# Substitutions in a nanobody against a polyketide acyl carrier protein

The target is a polyketide biosynthesis acyl carrier protein from Streptomyces.

Target sequence: MDETTAFEAVRSSTLEVLPGLDPAAVTLDGSLSDLGANSIDRTEITTLAMERLDITVPVTEFHAVRNIASLVELLRKYG

Starting nanobody (VHH), numbered sequentially along the chain: QLQLVETGGGLVKPGGSLRLSCVVSGFTLGIYWMAWVRQAPGKELEWVSSILIIIYMIYYEDSVKGRFTISTDNAKNTLYLQMSSLKPEDTAVYYCARARFRNGKLIITHWGQGTQVTVSS

Computed backbone of the complex, before any changes:
């Protein structure tokens, strides 16, 4: 899938889990933790994005995720 | 195609032990909230235990703490509930569940069929 599709799944999932967040604050070069997502929030955002994209990602793949861009690239690898 | 299938229930005497298993398919076990919930005859559903293994979060309802242990085997896509020191009040149908954490609480999104546990003399 293309980057825009994966990014929009992550953005929409982020806004659902953190509903007070400015939509423009969610950018590829940002991080979910800097947006206020704790470890539970980041897991919920990730799994919601996977559901919206209808993909399955092995749990071991998530060790490489550092920011929104790397999360998006991981989701693209499995979509 | 998402499935949760519980096994391991049965009849056991007070003080006994059982291990419940839940084999899942169609999703990655280790990154979703998983839970055991139960319903005793004539009672409402009761949360028993929950786990989010990727960040090592495990919770127990107070009445089972120290007696029950939730765990996973991600290679087998299996969730477990090890129950020991069983009491008659533990008698219930036990359900495996996948959950989402929202607004400070777990919301069950998918259920297994349930397995009966009966603790009786």
């Amino acid at each position: 899938m293309d980057e825009t599709t994966a990014f929009e799944a992550v953005r929409s999932s982020t806004l659902e889990v953190l509903p007070g967040l400015d939509p423009a604050a969610v950018t590829l070069d940002g991080s979910l933790s800097d947006l206020g997502a704790n470890s539970i929030d980041r897991t919920e955002i990730t799994t919601l994005a996977m559901e919206r994209l209808d993909i399955t990602v092995p749990v071991t793949e998530f060790h490489a995720v550092r920011n929104i861009a790397s999360l998006v690239e991981l989701l693209r690898k499995y979509g | 195609q998402l499935q949760l299938v519980e096994t391991g229930g049965g009849l056991v005497k007070p003080g006994g032990s059982l291990r419940l298993s839940c084999v899942v398919s169609g999703f990655t076990l280790g990154i979703y909230w998983m839970a055991w919930v139960r319903q005793a005859p004539g009672k409402e559903l009761e949360w028993v235990s929950s786990i989010l293994i990727i960040i090592y979060m495990i919770y127990y309802e107070d009445s089972v703490k120290g007696r029950f242990t939730i765990s996973t085997d991600n290679a087998k896509n299996t969730l477990y509930l090890q129950m020991s020191s069983l009491k008659p009040e533990d008698t219930a149908v036990y359900y495996c569940a996948r959950a989402r954490f929202r607004n400070g609480k777990l919301i069950i999104t998918h259920w297994g069929q349930g397995t009966q546990v009966t603790v009786s003399s």

All complexes described here are computed models, and every binding outcome is predicted from them rather than measured.

1. The first step is G26T in the binder's CDR1, where the glycine only grazes target T56. The variant ranks worse than the starting design, which remains the best design so far. The modeled complex is too uncertain to give contacts for the threonine. Glycine allows backbone angles that a β-branched residue resists, so the cost may lie in the shape of the loop.

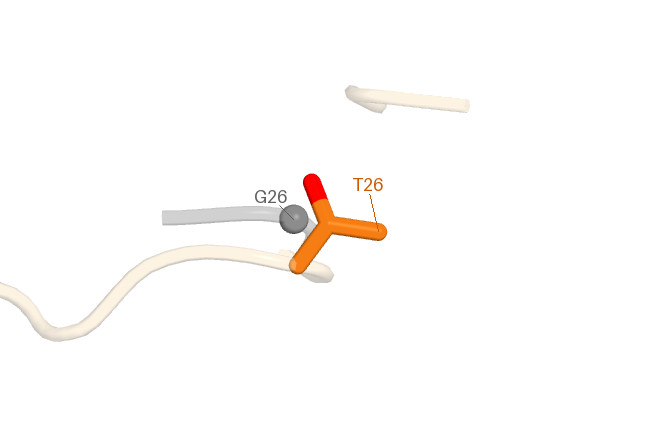
Close-up of G26T, with the old residue in gray and the new one in orange; target residues are blue in close-ups, but none is near enough to be drawn here. These views use one predicted model apiece and draw its polar contacts as dashes; a bond that most other predictions lack is treated as absent in the text.

2. I31F replaces a CDR1 isoleucine that rests against T47 and F62, both in helices of the target. Predicted affinity decreases, and I31 stays. No reliable binding arrangement emerges for the variant. Phenylalanine is hydrophobic like isoleucine, so the likely difficulty is fitting a larger, rigid ring into the same space.

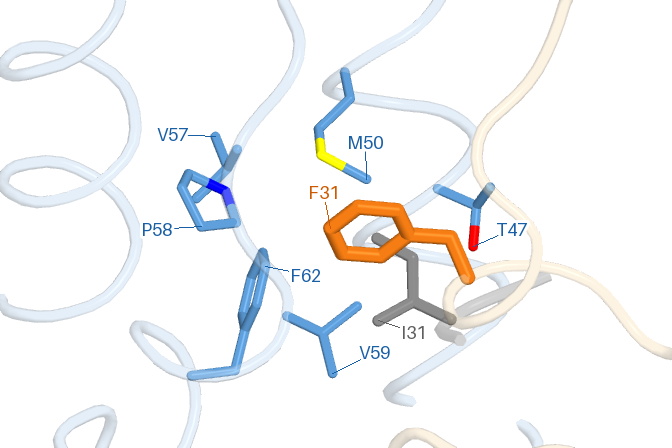
The binder's I31F substitution with target T47, M50, V57, P58, V59 and F62.

3. In CDR2, L52S changes a leucine that lies against target T43. This design ranks worse and is set aside. Its placement on the target is uncertain, but serine is much shorter than leucine and probably cannot cover the methyl group of the target threonine.

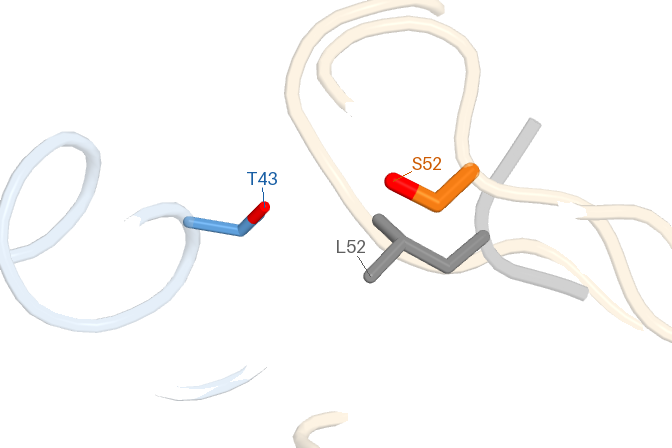
L52S in the binder, beside target T43.

4. L52N puts asparagine in place of the same leucine next to target T43. Again predicted affinity decreases, so L52 is retained. There is no dependable model of the new contacts. Asparagine is closer to leucine in size than serine is, and the two results together suggest that this position needs nonpolar surface, even though its target partner bears a hydroxyl.

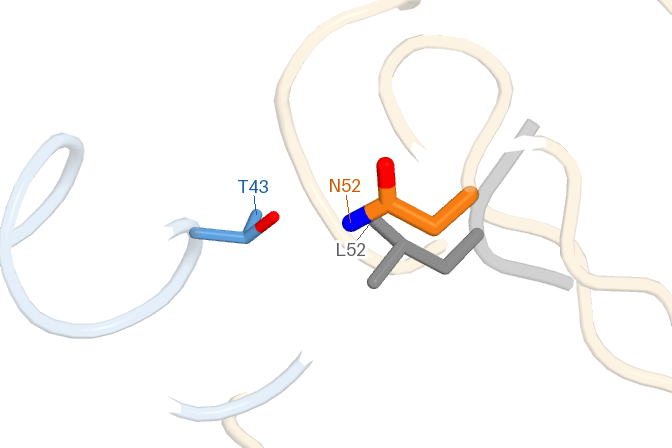
L52N in the binder, beside target T43.

5. I31Y returns to the CDR1 isoleucine that contacts target T47 and F62. The tyrosine variant ranks worse than the best design so far and is dropped. Like the phenylalanine variant, it cannot be placed with confidence. An aromatic ring is unfavorable with or without a hydroxyl, which points to size and shape as the probable limits.

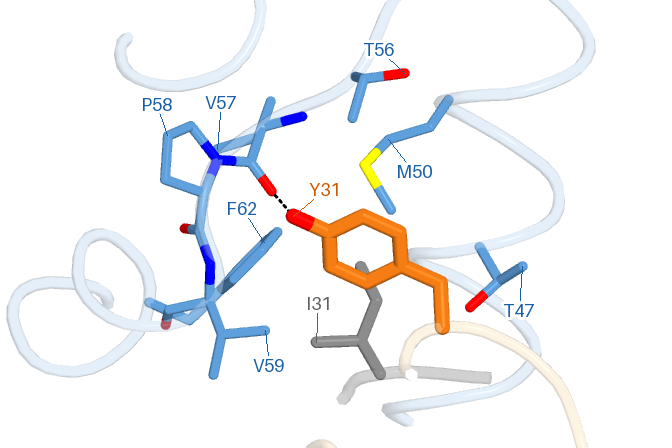
I31Y among target residues including T47, M50, V59 and F62.

6. M57I alters a CDR2 methionine in contact with target I40. Predicted affinity is essentially unchanged, and the best design so far keeps M57. The new isoleucine also meets target I40. This contact appears to accept either a flexible or a branched hydrophobic side chain.

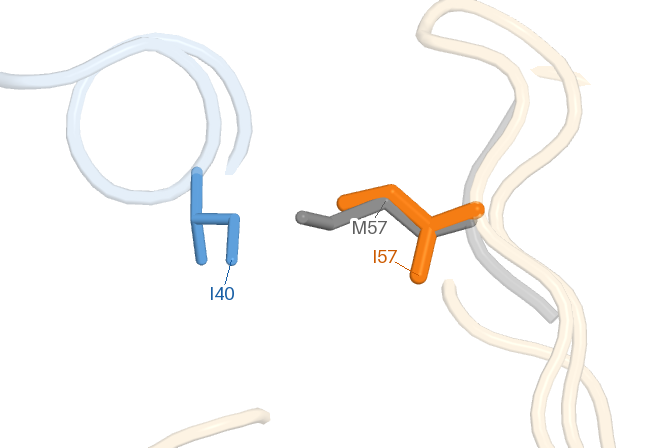
The binder's M57I substitution next to target I40.

7. The CDR1 tyrosine replaced in Y32E sits against target T47. With glutamate, the design ranks worse, and Y32 stays. The model leaves the new contacts unresolved. The substitution removes a broad ring and puts a negative charge in the neighborhood of target E51, so lost packing and repulsion are both plausible causes.

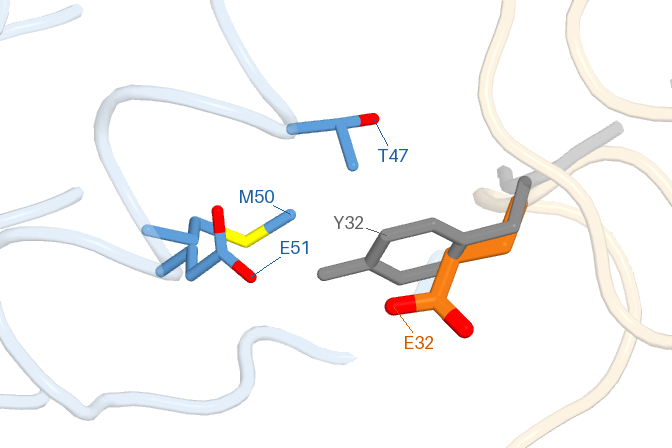
Y32E with target T47, M50 and E51.

8. F101Y adds a hydroxyl to a CDR3 phenylalanine that leans on target I40 and E44 and forms a hydrogen bond to E44 through its own backbone. The ranking is about the same, and the substitution is not carried forward. Tyrosine preserves all these interactions, so its hydroxyl seems to be accommodated without adding anything useful.

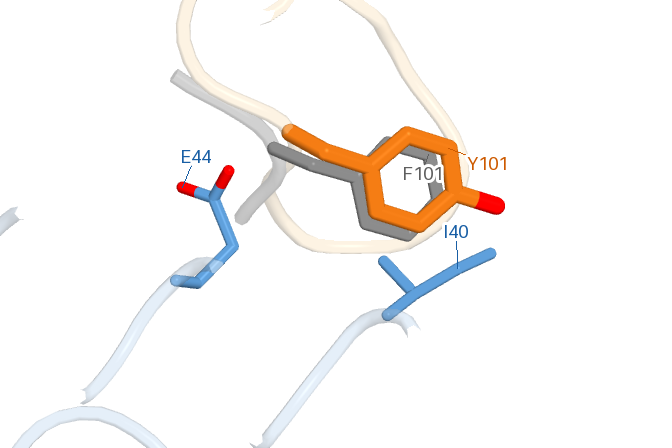
F101Y alongside target I40 and E44.

9. T28R changes a CDR1 threonine that hydrogen-bonds to the backbone of target V57 and touches target V59. Predicted affinity decreases, leaving the starting design in place. The arginine variant has no well-defined position on the target. A short side chain bonded to the target's backbone implies a close approach, which may leave too little room for arginine.

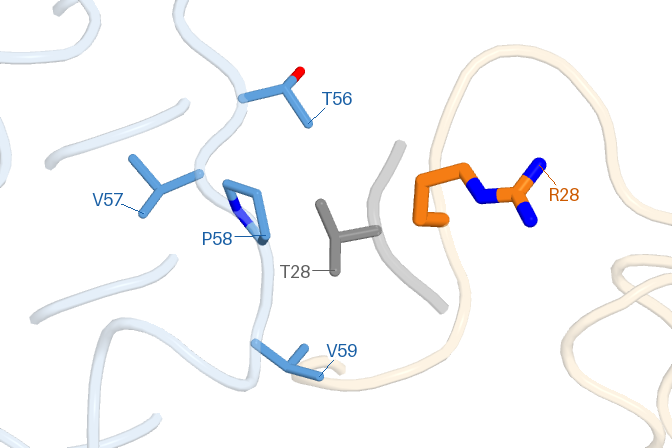
T28R beside target T56, V57, P58 and V59.

10. In I54H, histidine replaces a CDR2 isoleucine that lies against target V59. The result ranks worse, and I54 is kept. The model gives no trustworthy view of the histidine's contacts. A flat, polar imidazole is probably a poorer partner for valine than an aliphatic side chain is.

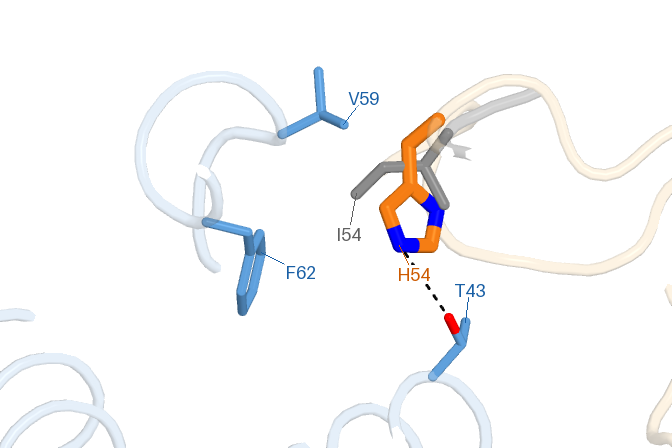
I54H with target T43, V59 and F62.

11. I55L exchanges a CDR2 isoleucine, in contact with target S39 and I40, for its isomer. Predicted affinity increases, and this variant becomes the best design so far. Leucine touches the same target residues, so the contacts alone do not explain the gain. Moving the branch one carbon away from the backbone may let the side chain, or the loop, settle more comfortably against the helix.

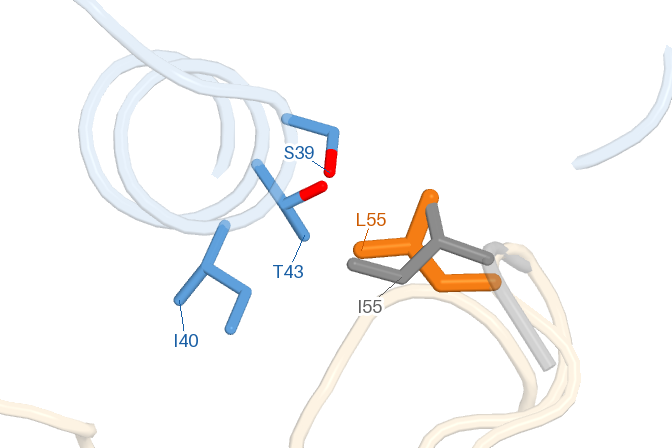
I55L next to target S39, I40 and T43.

12. T28S is made in the design carrying L55, where the CDR1 threonine now only brushes target T56, V57 and V59. The variant ranks better, and S28 is carried forward with L55. Serine forms a hydrogen bond to the backbone of target V57, as threonine did in the starting design. Losing the methyl group probably lets the hydroxyl approach more easily, and a cramped site would also account for the result with arginine.

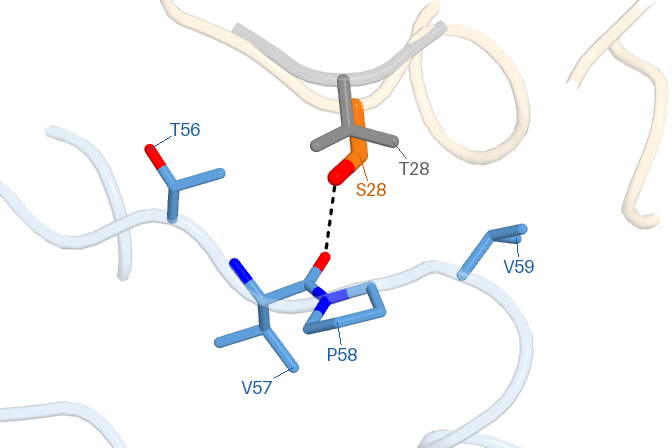
T28S beside target T56, V57, P58 and V59.

13. R100H changes a CDR3 arginine that, in the best design so far, forms salt bridges with target E44 and E51. It also hydrogen-bonds to target T47 and the backbone of E44, and lies against L48. The histidine variant ranks worse and is not kept. Histidine still hydrogen-bonds to both glutamates and touches target E44, T47 and L48, but the salt bridges are gone. Because histidine is mostly uncharged at neutral pH, the result suggests that hydrogen bonds only partly replace charge pairing here.

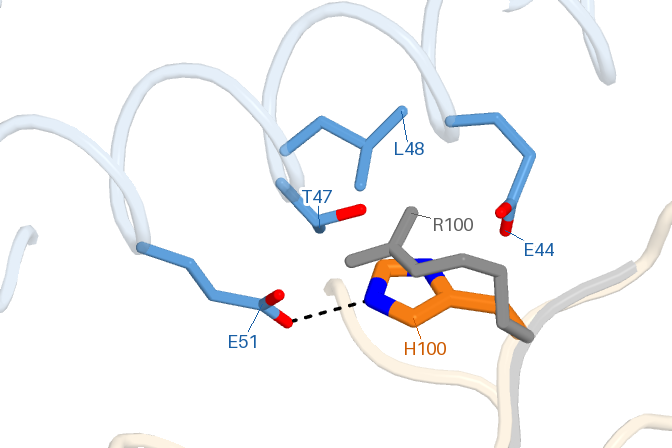
R100H with target E44, T47, L48 and E51.

14. R100Y places tyrosine at the same binder position, where arginine links target E44, T47, L48 and E51. Predicted affinity decreases sharply, and R100 remains. No convincing complex is obtained for this variant. Tyrosine has no positive charge, and its bulkier ring may also be unable to make the compensating hydrogen bonds available to histidine.

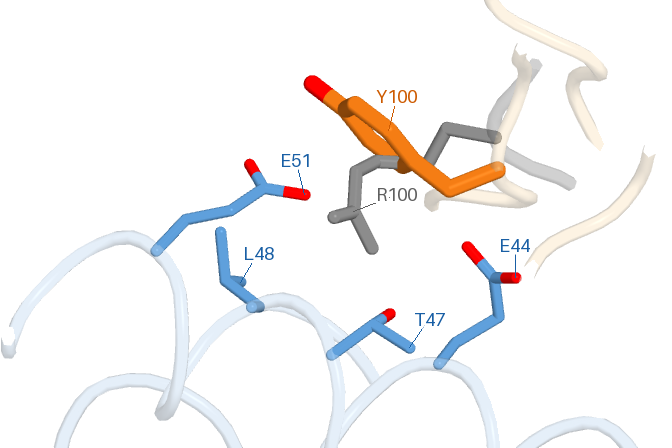
R100Y laid onto the earlier design's pose, with target E44, T47, L48 and E51.

15. F101R revisits the CDR3 phenylalanine that contacts target I40 and E44 and bonds to E44 through its backbone. The design ranks about level with the best design so far, which keeps F101. Arginine maintains the same contacts, presumably using its long hydrocarbon stem in place of the ring. Since phenylalanine, tyrosine and arginine fare alike, the backbone bond and some side-chain bulk may be all that this position requires.

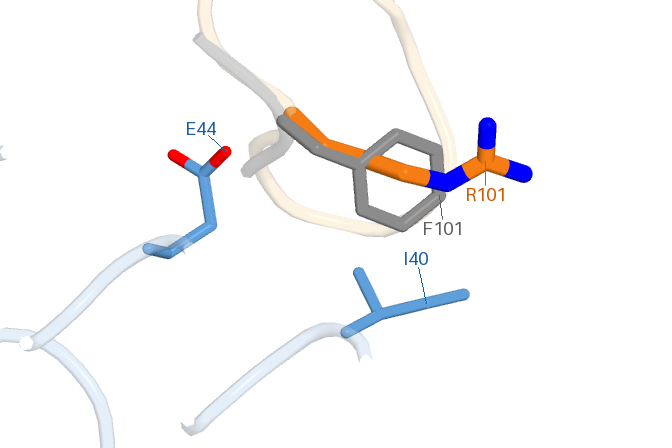
F101R alongside target I40 and E44.

16. I53Q replaces a CDR2 isoleucine that has no consistent contact with the target. The variant ranks far better, and Q53 joins S28 and L55 in the best design so far. The glutamine itself only skims target V59, while the binder's framework residue N74 gains a contact with that valine. These small changes do not readily explain so large an effect. One possibility is that a polar residue within this hydrophobic stretch of CDR2 favors a loop conformation that seats the whole nanobody better.

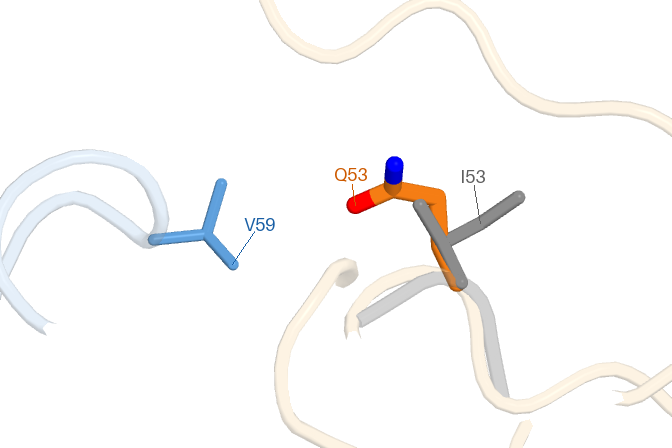
The binder's I53Q substitution near target V59.

17. R100L puts leucine in place of the CDR3 arginine, which still pairs with target E44 and E51 and contacts T47 and L48. There is a large decrease in predicted affinity, and the substitution is discarded. Leucine retains only a glancing contact with target E44. Its side chain offers neither charge nor hydrogen bonds. Together with the histidine and tyrosine results, this suggests that the site depends on a long, positively charged residue that can reach both glutamates.

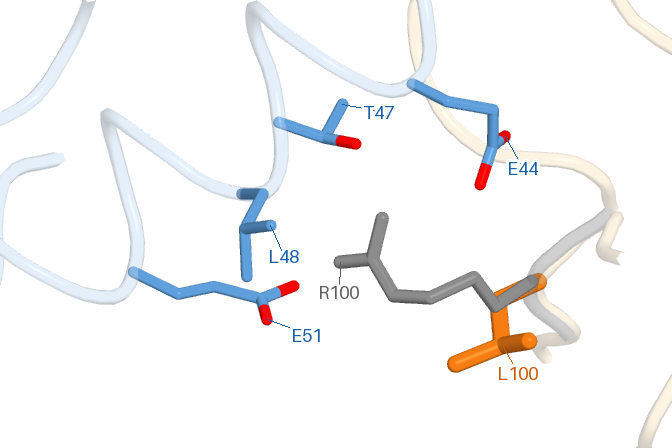
R100L with target E44, T47, L48 and E51.

18. R98N changes another CDR3 arginine, which forms a salt bridge with target E51. The design ranks far worse, so R98 is retained. Asparagine makes no lasting contact with the target. Elsewhere, binder N74 loses its contact with target V59, and binder R100 loses its hydrogen bond to the backbone of target E44. These wider losses suggest that the R98 salt bridge helps hold the nanobody in its orientation.

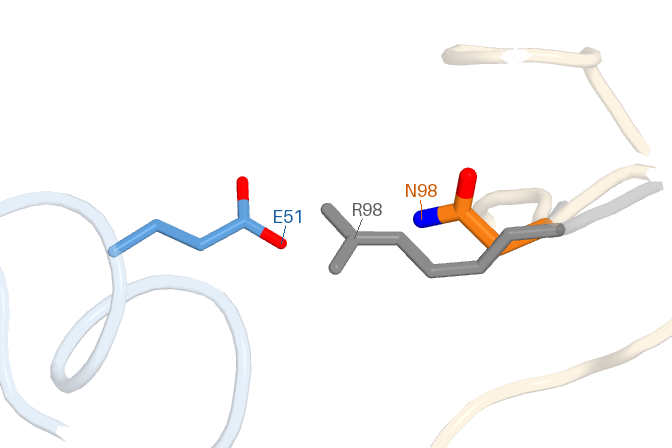
The binder's R98N substitution near target E51.

The best design overall is T28S+I53Q+I55L. It ranks far better than the starting nanobody, and its interface is predicted with confidence.

Final sequence: QLQLVETGGGLVKPGGSLRLSCVVSGFSLGIYWMAWVRQAPGKELEWVSSILQILYMIYYEDSVKGRFTISTDNAKNTLYLQMSSLKPEDTAVYYCARARFRNGKLIITHWGQGTQVTVSS

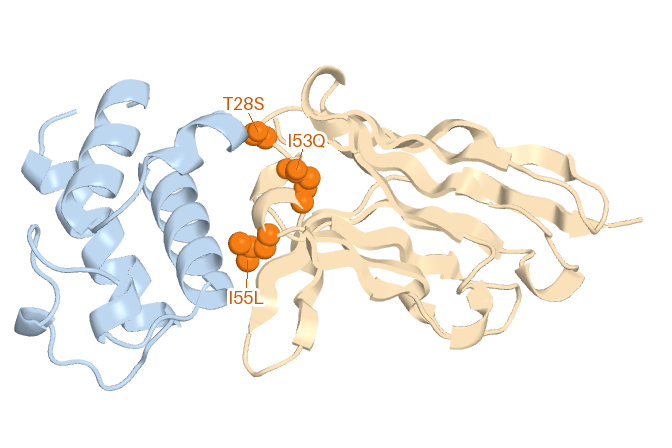
The whole final complex, with the target in pale blue, the binder in pale orange and the side chains changed by T28S+I53Q+I55L as orange spheres.

Against this target, the predictions favor positive charge in CDR3 facing the glutamates on the target's helices. In the final model, binder R98 pairs with target E51, and binder R100 spans target E44 and E51. The largest decreases in predicted affinity come from replacing these arginines with neutral residues. Binder R102 also pairs with target E16, although no step tests its importance. Binder position 101 bonds to target E44 through its backbone and accepts phenylalanine, tyrosine or arginine.

Beside these charges, the predictions favor well-fitted hydrophobic side chains. Binder I31 meets target T46, T47 and F62, and binder Y32 also covers T47. In CDR2, L52 lies against target T43, and I54 against target V59 and F62. Around target I40, leucine is preferred to isoleucine at binder position 55, whereas methionine and isoleucine serve about equally at 57.

Near target V59, the favored binder residues are polar. Position 28 does best with a small serine, whose hydrogen bond in the final model goes to the backbone of target V59 rather than V57. Position 53 does much better with glutamine than with isoleucine, despite little direct contact. The binder substitutions that the predictions advise against are threonine at 26, arginine at 28, aromatic rings at 31, glutamate at 32, polar residues at 52 or 54 and, above all, loss of the arginines at 98 and 100.